Interviewer: The binder covers a mostly helical surface near the C-terminal end of a carrier domain-containing protein from an unclassified Richelia.

The target is: MFHLDKNKKSQYNNQLNSFSRYSRPSLSNSYAAPTNDLEKQITEIWQEVLGIAEIGIYDNFYELGGDSLSATRLVSRLRTKFPVDLPLRELLSEAMIPAKQAEMLEQILLSKIEELSEEEVAVLLFSSDQNN

The starting binder is: MKKLSKEERELFRAGKEILKDLIKGKKPRKPTKEEKKAVLAIIFILAIKDGLYPLFKELWEKIKKQ

Folding the sequences together gives this model.
Amino acid sequence: MFHLDKNKKSQYNNQLNSFSRYSRPSLSNSYAAPTNDLEKQITEIWQEVLGIAEIGIYDNFYELGGDSLSATRLVSRLRTKFPVDLPLRELLSEAMIPAKQAEMLEQILLSKIEELSEEEVAVLLFSSDQNN
Amino acid sequence: MKKLSKEERELFRAGKEILKDLIKGKKPRKPTKEEKKAVLAIIFILAIKDGLYPLFKELWEKIKKQ
Repeated sequence: MFHLDKNKKSQYNNQLNSFSRYSRPSLSNSYAAPTNDLEKQITEIWQEVLGIAEIGIYDNFYELGGDSLSATRLVSRLRTKFPVDLPLRELLSEAMIPAKQAEMLEQILLSKIEELSEEEVAVLLFSSDQNN
Repeated sequence: MKKLSKEERELFRAGKEILKDLIKGKKPRKPTKEEKKAVLAIIFILAIKDGLYPLFKELWEKIKKQ
């Protein structure tokens, strides 16, 4: 039969993260899994920054052992992944919880969709003259 | 510049609403073939302008399945 080990080469999770992950610590809040794509991607970034295997969407960054240095890395990774204007003051003061960060990103993305003009998409809509 | 027809503007609006529902985690109504094209055009422009293709790739897969 096949060596399935070759197919597991989503070595994509390999990134050094997989070799030194800590279990999620006991927190005052229950674990809550991501419920949408934004929450999923944000918790993945938290896992990378904190080195923790499971991050709940209501977990507090500092209760998980985050500090000023790791918070800076978190913001940098978030801005790289989502190249939008994240409001730094609100992020650092209130939103060190994945669900809150997802909520902020959602609002920014919705605003970007509303800002699209007909001209920006007209070329593609007119190119649909391909008459599928 | 070329102005959109009434039908094209309606497709553009429908595409925006479908995409907004997907971002909110809502299940949109089943789109027509033309509405799918509108959503894809919007996703493409957003990916180019803002570099948000990783998120929108997942949304695109959901649209393709319908």

What is that surface like?

Designer: It mixes hydrophobic residues, including L109, I113, L116, V121 and L124, with charged ones such as D37, K112, E114 and E120. The binder covers it with three helices. None of these binders has been made or assayed, so every structure and binding effect is a prediction.

Interviewer: Each mutant is compared with the incumbent, the best design so far. True or false: I45Q/L46N weakens binding.

Designer: True, predicted binding is far weaker. In the binder's second helix, I45 lies against the target's E120, V121 and L124, and L46 against K112 and L116. The mutant has no reliable docked position. Polar amides probably suit this greasy stretch poorly, though I can't divide the blame between them.

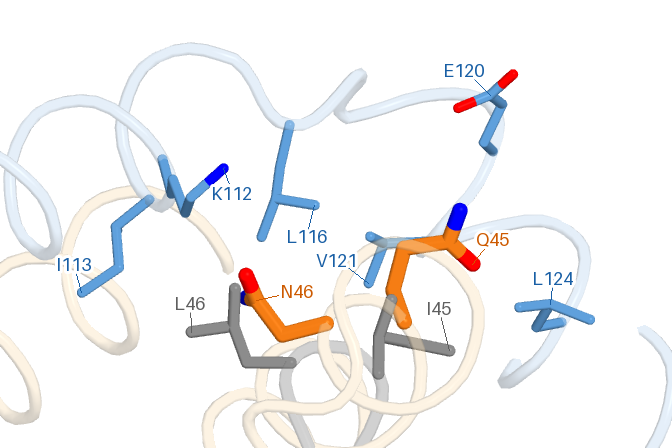
I45Q/L46N near the target's L116, V121 and L124, with old side chains in gray, new ones in orange and target residues in blue. In every panel, a dashed line is a polar contact in that particular model; the text goes by what most predictions agree on, which may be fewer bonds.

Interviewer: Give me a call on M1I/I23K: keep, cut, or indifferent?

Designer: Cut; modelled binding worsens sharply. The binder's M1, in its opening loop, touches the target's E119, while I23, in the first helix, rests on L109. The mutant's placement is too uncertain to read contacts from. I suspect the cost of burying a lysine's charge, but that mutation isn't isolated.

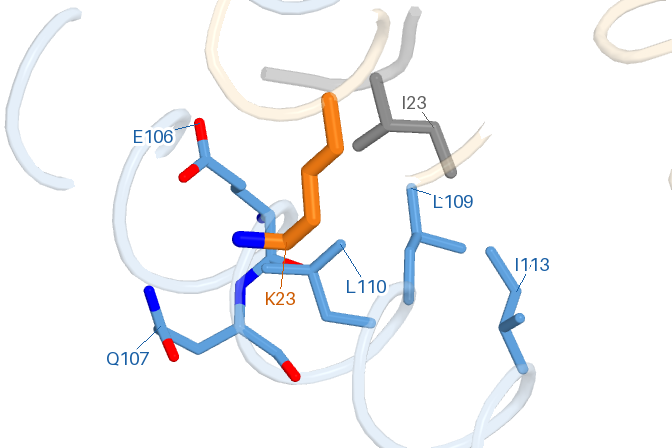
I23K, overlaid on the earlier design's pose, near the target's E106, L109 and L110.

Interviewer: Could K2W/G51N cost the binder some of its grip?

Designer: No, the predicted grip stays about as before. Both are loop positions. Tryptophan trades K2's contact with the target's F126 for one with V123, and asparagine leans on the target's P83, which glycine only grazes. These may be forgiving edges of the interface.

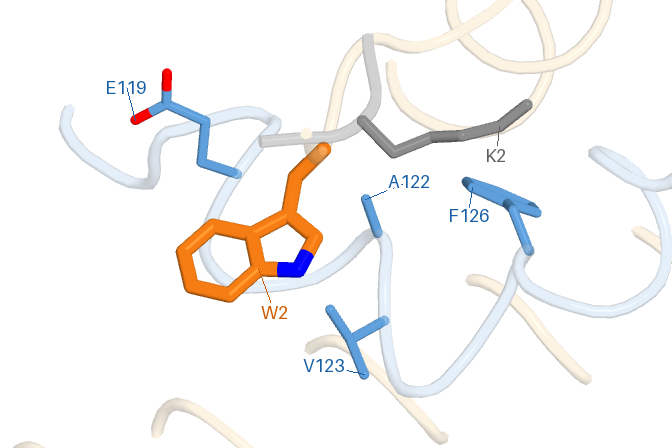
K2W beside the target's V123 and F126.

Interviewer: True or false: E17K/I42F makes it a weaker binder.

Designer: False; computed binding hardly shifts. In the first helix, E17 sits near the target's like-charged E114; lysine removes that repulsion but finds no lasting partner. In the second, F42 keeps isoleucine's contact with the target's L116 and adds V121. Meanwhile the binder's L4 loses A122 and F126, so gains and losses may cancel.

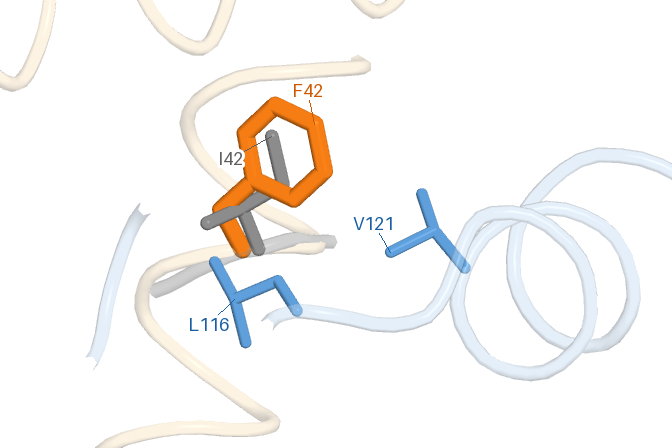
I42F with the target's L116 and V121.

Interviewer: What's your call on E17Y/E58H?

Designer: Indifferent; predicted binding is flat. Y17 leaves the target's E114 without settling anywhere else on it. In the third helix, histidine replaces E58's repulsion from the target's D37 with a hydrogen bond. That sounds favorable, and the contacts don't explain why it yields no gain.

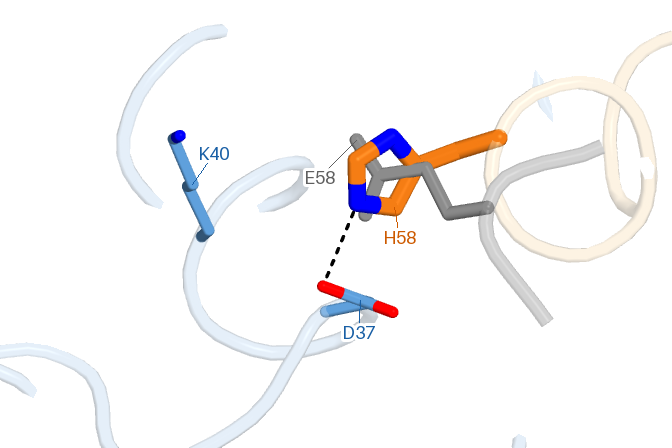
E58H near the target's D37 and K40.

Interviewer: Could I23W loosen the grip?

Designer: Yes, the modelled grip loosens greatly. In place of the first-helix isoleucine's contact with the target's L109, we get no trustworthy binding arrangement at all. Tryptophan is hydrophobic, so greasiness alone isn't enough here. Its large ring probably doesn't fit.

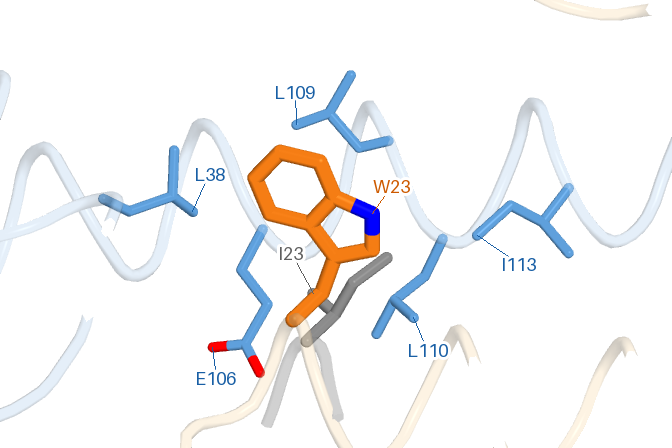
I23W among the target's E106, L109, L110 and I113.

Interviewer: True or false: A38K/L55M weakens binding.

Designer: True, it is predicted to be weaker. The binder's A38, in the second helix, has no regular partner, and lysine only brushes the target's L125. In the third helix, M55 retains leucine's contact with the target's L109 and adds F82 and P83. However, the binder's A41 and F44 both lose L124. The second helix may be less well seated, and either mutation could be responsible.

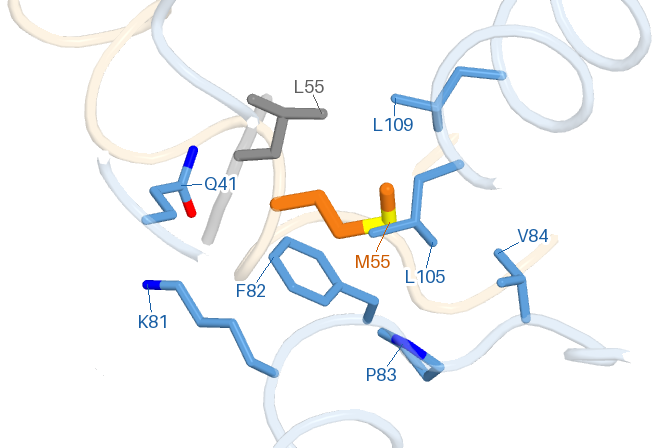
L55M beside the target's F82, P83 and L109.

Interviewer: Keep, cut, or indifferent on L59Y?

Designer: Keep; predicted binding improves. This third-helix leucine scarcely reaches the target's D37, whereas tyrosine lies against it. A longer aromatic side chain with a polar tip plausibly suits an acidic neighbor, though no hydrogen bond is evident. The L59Y mutant becomes the incumbent.

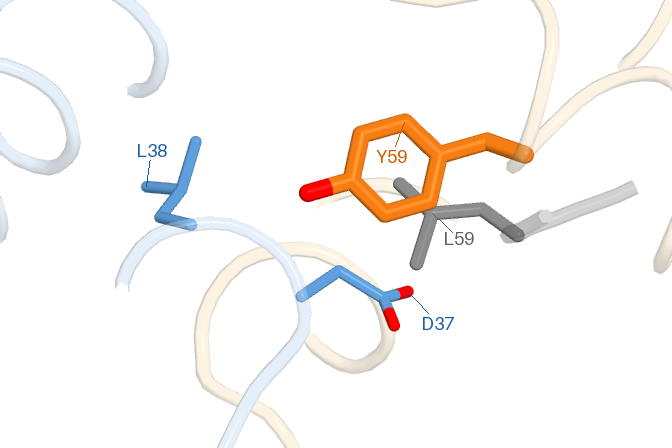
L59Y next to the target's D37 and L38.

Interviewer: Could I23V cost it some grip?

Designer: No, the computed grip is essentially unchanged. In the incumbent's first helix, I23 meets the target's E106 and L109; valine holds both and adds L110. The binder's K16 also gains hydrogen bonds to the backbone of E114 and L116, without a net benefit. A compact, branched hydrophobic residue seems sufficient, but the incumbent stays.

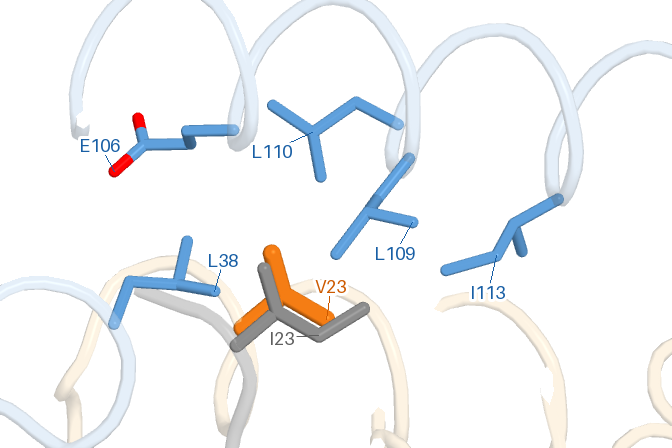
I23V with the target's E106, L109 and L110.

Interviewer: True or false: L46V makes it a weaker binder.

Designer: False; predicted binding barely moves. The shorter second-helix side chain gives up the target's K112 but still reaches L116. That suggests hydrophobic cover for L116 matters more at this position than touching the lysine.

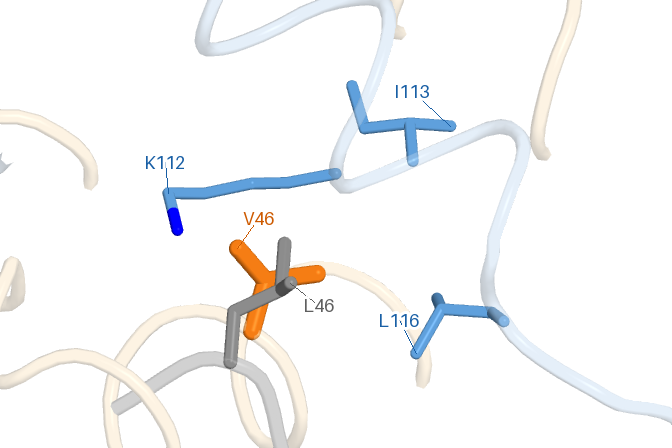
L46V near the target's K112 and L116.

Interviewer: Give me a call on D50Y.

Designer: Keep; modelled binding improves. In the second helix, D50 forms a salt bridge with the target's K112. Tyrosine gives up the charge pairing but stays against K112, and the binder's K24 picks up E106. An exposed salt bridge is often worth little in water, so a ring along the lysine's hydrocarbon stem may do better. D50Y joins L59Y in the incumbent.

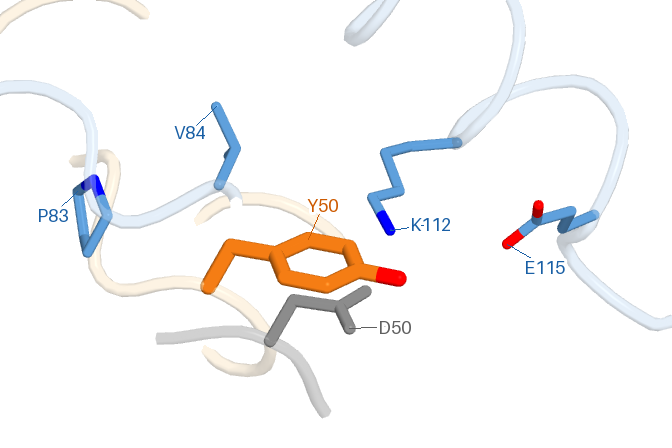
D50Y near the target's V84 and K112.

Interviewer: Could A41F/Y59F cost the binder some of its hold?

Designer: Yes, the predicted hold loosens. The binder's A41, in the second helix, touches the target's L125, and phenylalanine extends that to V121 and L124, but the binder's F44 loses L124. In the third helix, F59 lacks tyrosine's hydroxyl and only skims the target's D37. Crowding, the missing hydroxyl or both could explain the decline.

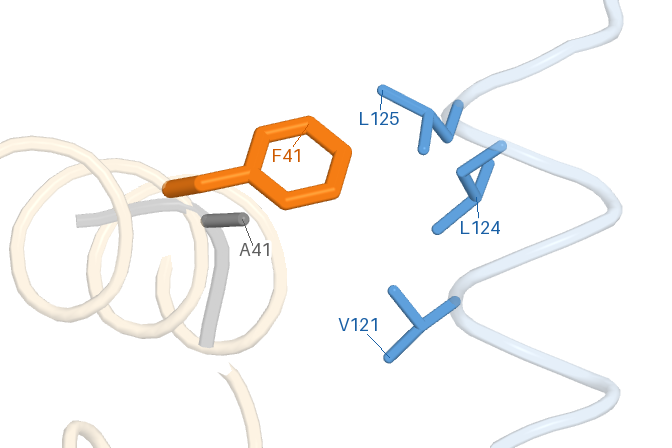
A41F against the target's V121, L124 and L125.

Interviewer: True or false: I23V/F56M weakens binding.

Designer: False, it is predicted to bind more strongly. In the first helix, V23 again adds the target's L110 to E106 and L109, and the binder's K16 gains hydrogen bonds to the backbone of I113 and E114. Third-helix position 56 makes no sustained target contact as either residue. Since I23V was neutral on an earlier incumbent, methionine may help through the binder's internal packing, but F56M is never seen alone. Both mutations carry forward.

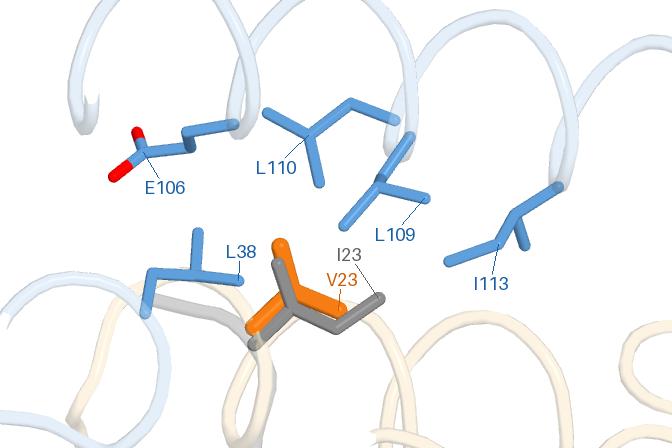
I23V amid the target's E106, L109, L110 and I113.

Interviewer: What's the call on K2P/P54E?

Designer: Indifferent; computed binding is level. In the opening loop, proline settles onto the target's A122, which K2 hardly reaches. In the third helix, glutamate turns P54's contact with the target's K81 into a salt bridge. The binder's K16 loses its hydrogen bond to I113, which may offset any small gains.

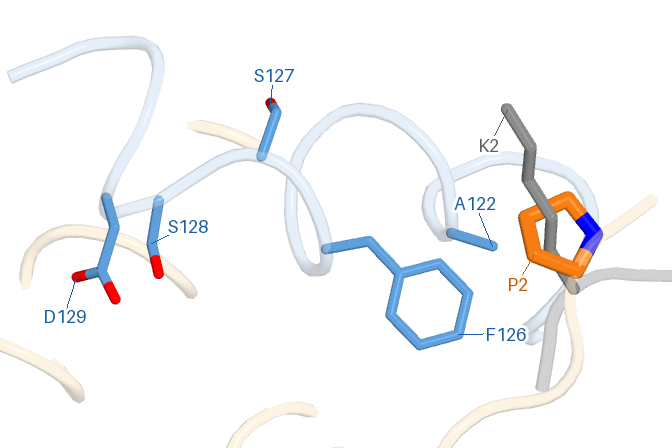
K2P near the target's A122 and F126.

Interviewer: Could L55T loosen the grip?

Designer: Yes, the predicted grip loosens. The incumbent's L55, in the third helix, nestles among the target's D37, L38, Q41 and F82. Threonine hydrogen-bonds to Q41 and keeps F82, but lets go of D37 and L38, and the binder's L52 loses F82 as well. The new bond apparently can't repay the lost packing.

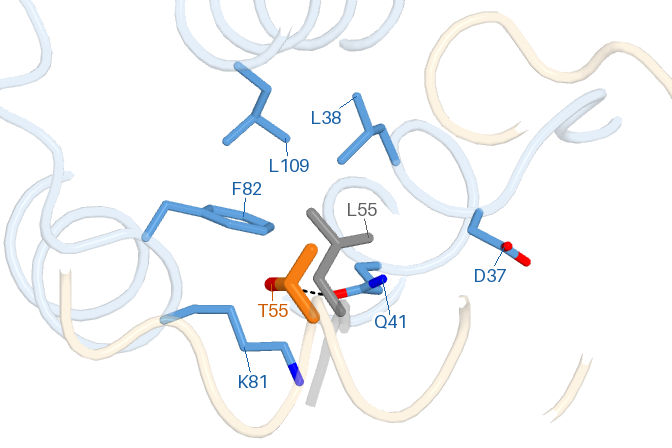
L55T among the target's D37, L38, Q41 and F82.

Interviewer: True or false: K49S makes it a weaker binder.

Designer: True, modelled binding is weaker. From the second helix, K49 forms a salt bridge with the target's E120; serine, short and uncharged, makes no lasting contact. The binder's L52 and P54 also lose F82 and K81. This charge pair seems to help seat the binder, so the incumbent keeps its lysine.

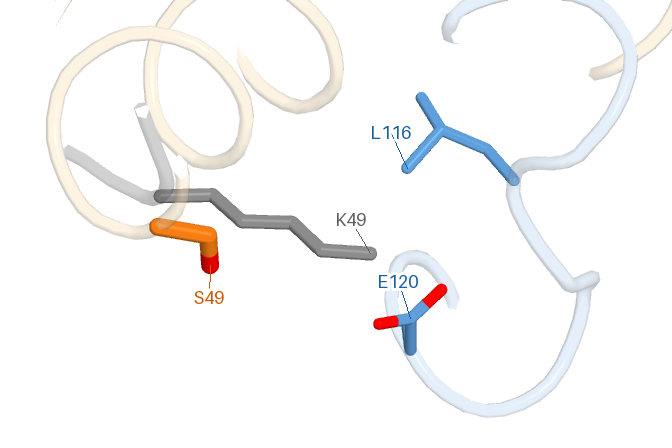
K49S near the target's L116 and E120.

Interviewer: Which design comes out best overall?

Designer: The one carrying I23V/D50Y/F56M/L59Y. It is predicted to bind far better than the start, and its interface is modelled with confidence.

Its sequence is: MKKLSKEERELFRAGKEILKDLVKGKKPRKPTKEEKKAVLAIIFILAIKYGLYPLMKEYWEKIKKQ

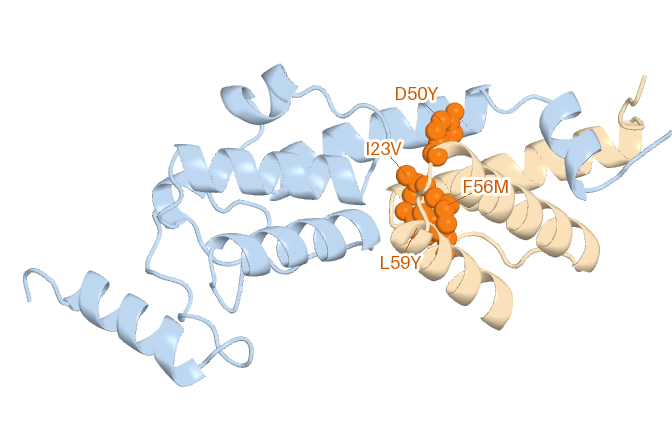
The whole final complex, with the target pale blue, the binder pale orange and side chains that differ from the start as orange spheres.

Interviewer: So what does this target want from a binder?

Designer: The predictions favor well-fitted hydrophobic side chains at the center: isoleucine or valine at binder position 23 against the target's L109, isoleucine at 45 against V121 and L124, and leucine or valine at 46 against L116. Leucine suits position 55, beside the target's L38 and F82. The binder's F12, L19 and K20 also cover the central stretch, though no mutant probes them.

Around that center, they favor tyrosine at binder position 50 against the target's K112, tyrosine at 59 against D37, and lysine at 49 paired with E120. Methionine at 56 is favored in company with V23.

They argue against tryptophan at 23, threonine at 55 and serine at 49. Lysine at 23, amides at 45 and 46, lysine at 38 with methionine at 55, and phenylalanines at 41 and 59 also look unfavorable, though only as parts of double mutants. Mutants that adjust charges at 17, 54 or 58 bring no predicted gain, so an extra polar contact is a poor reason to disturb a side chain that already fits.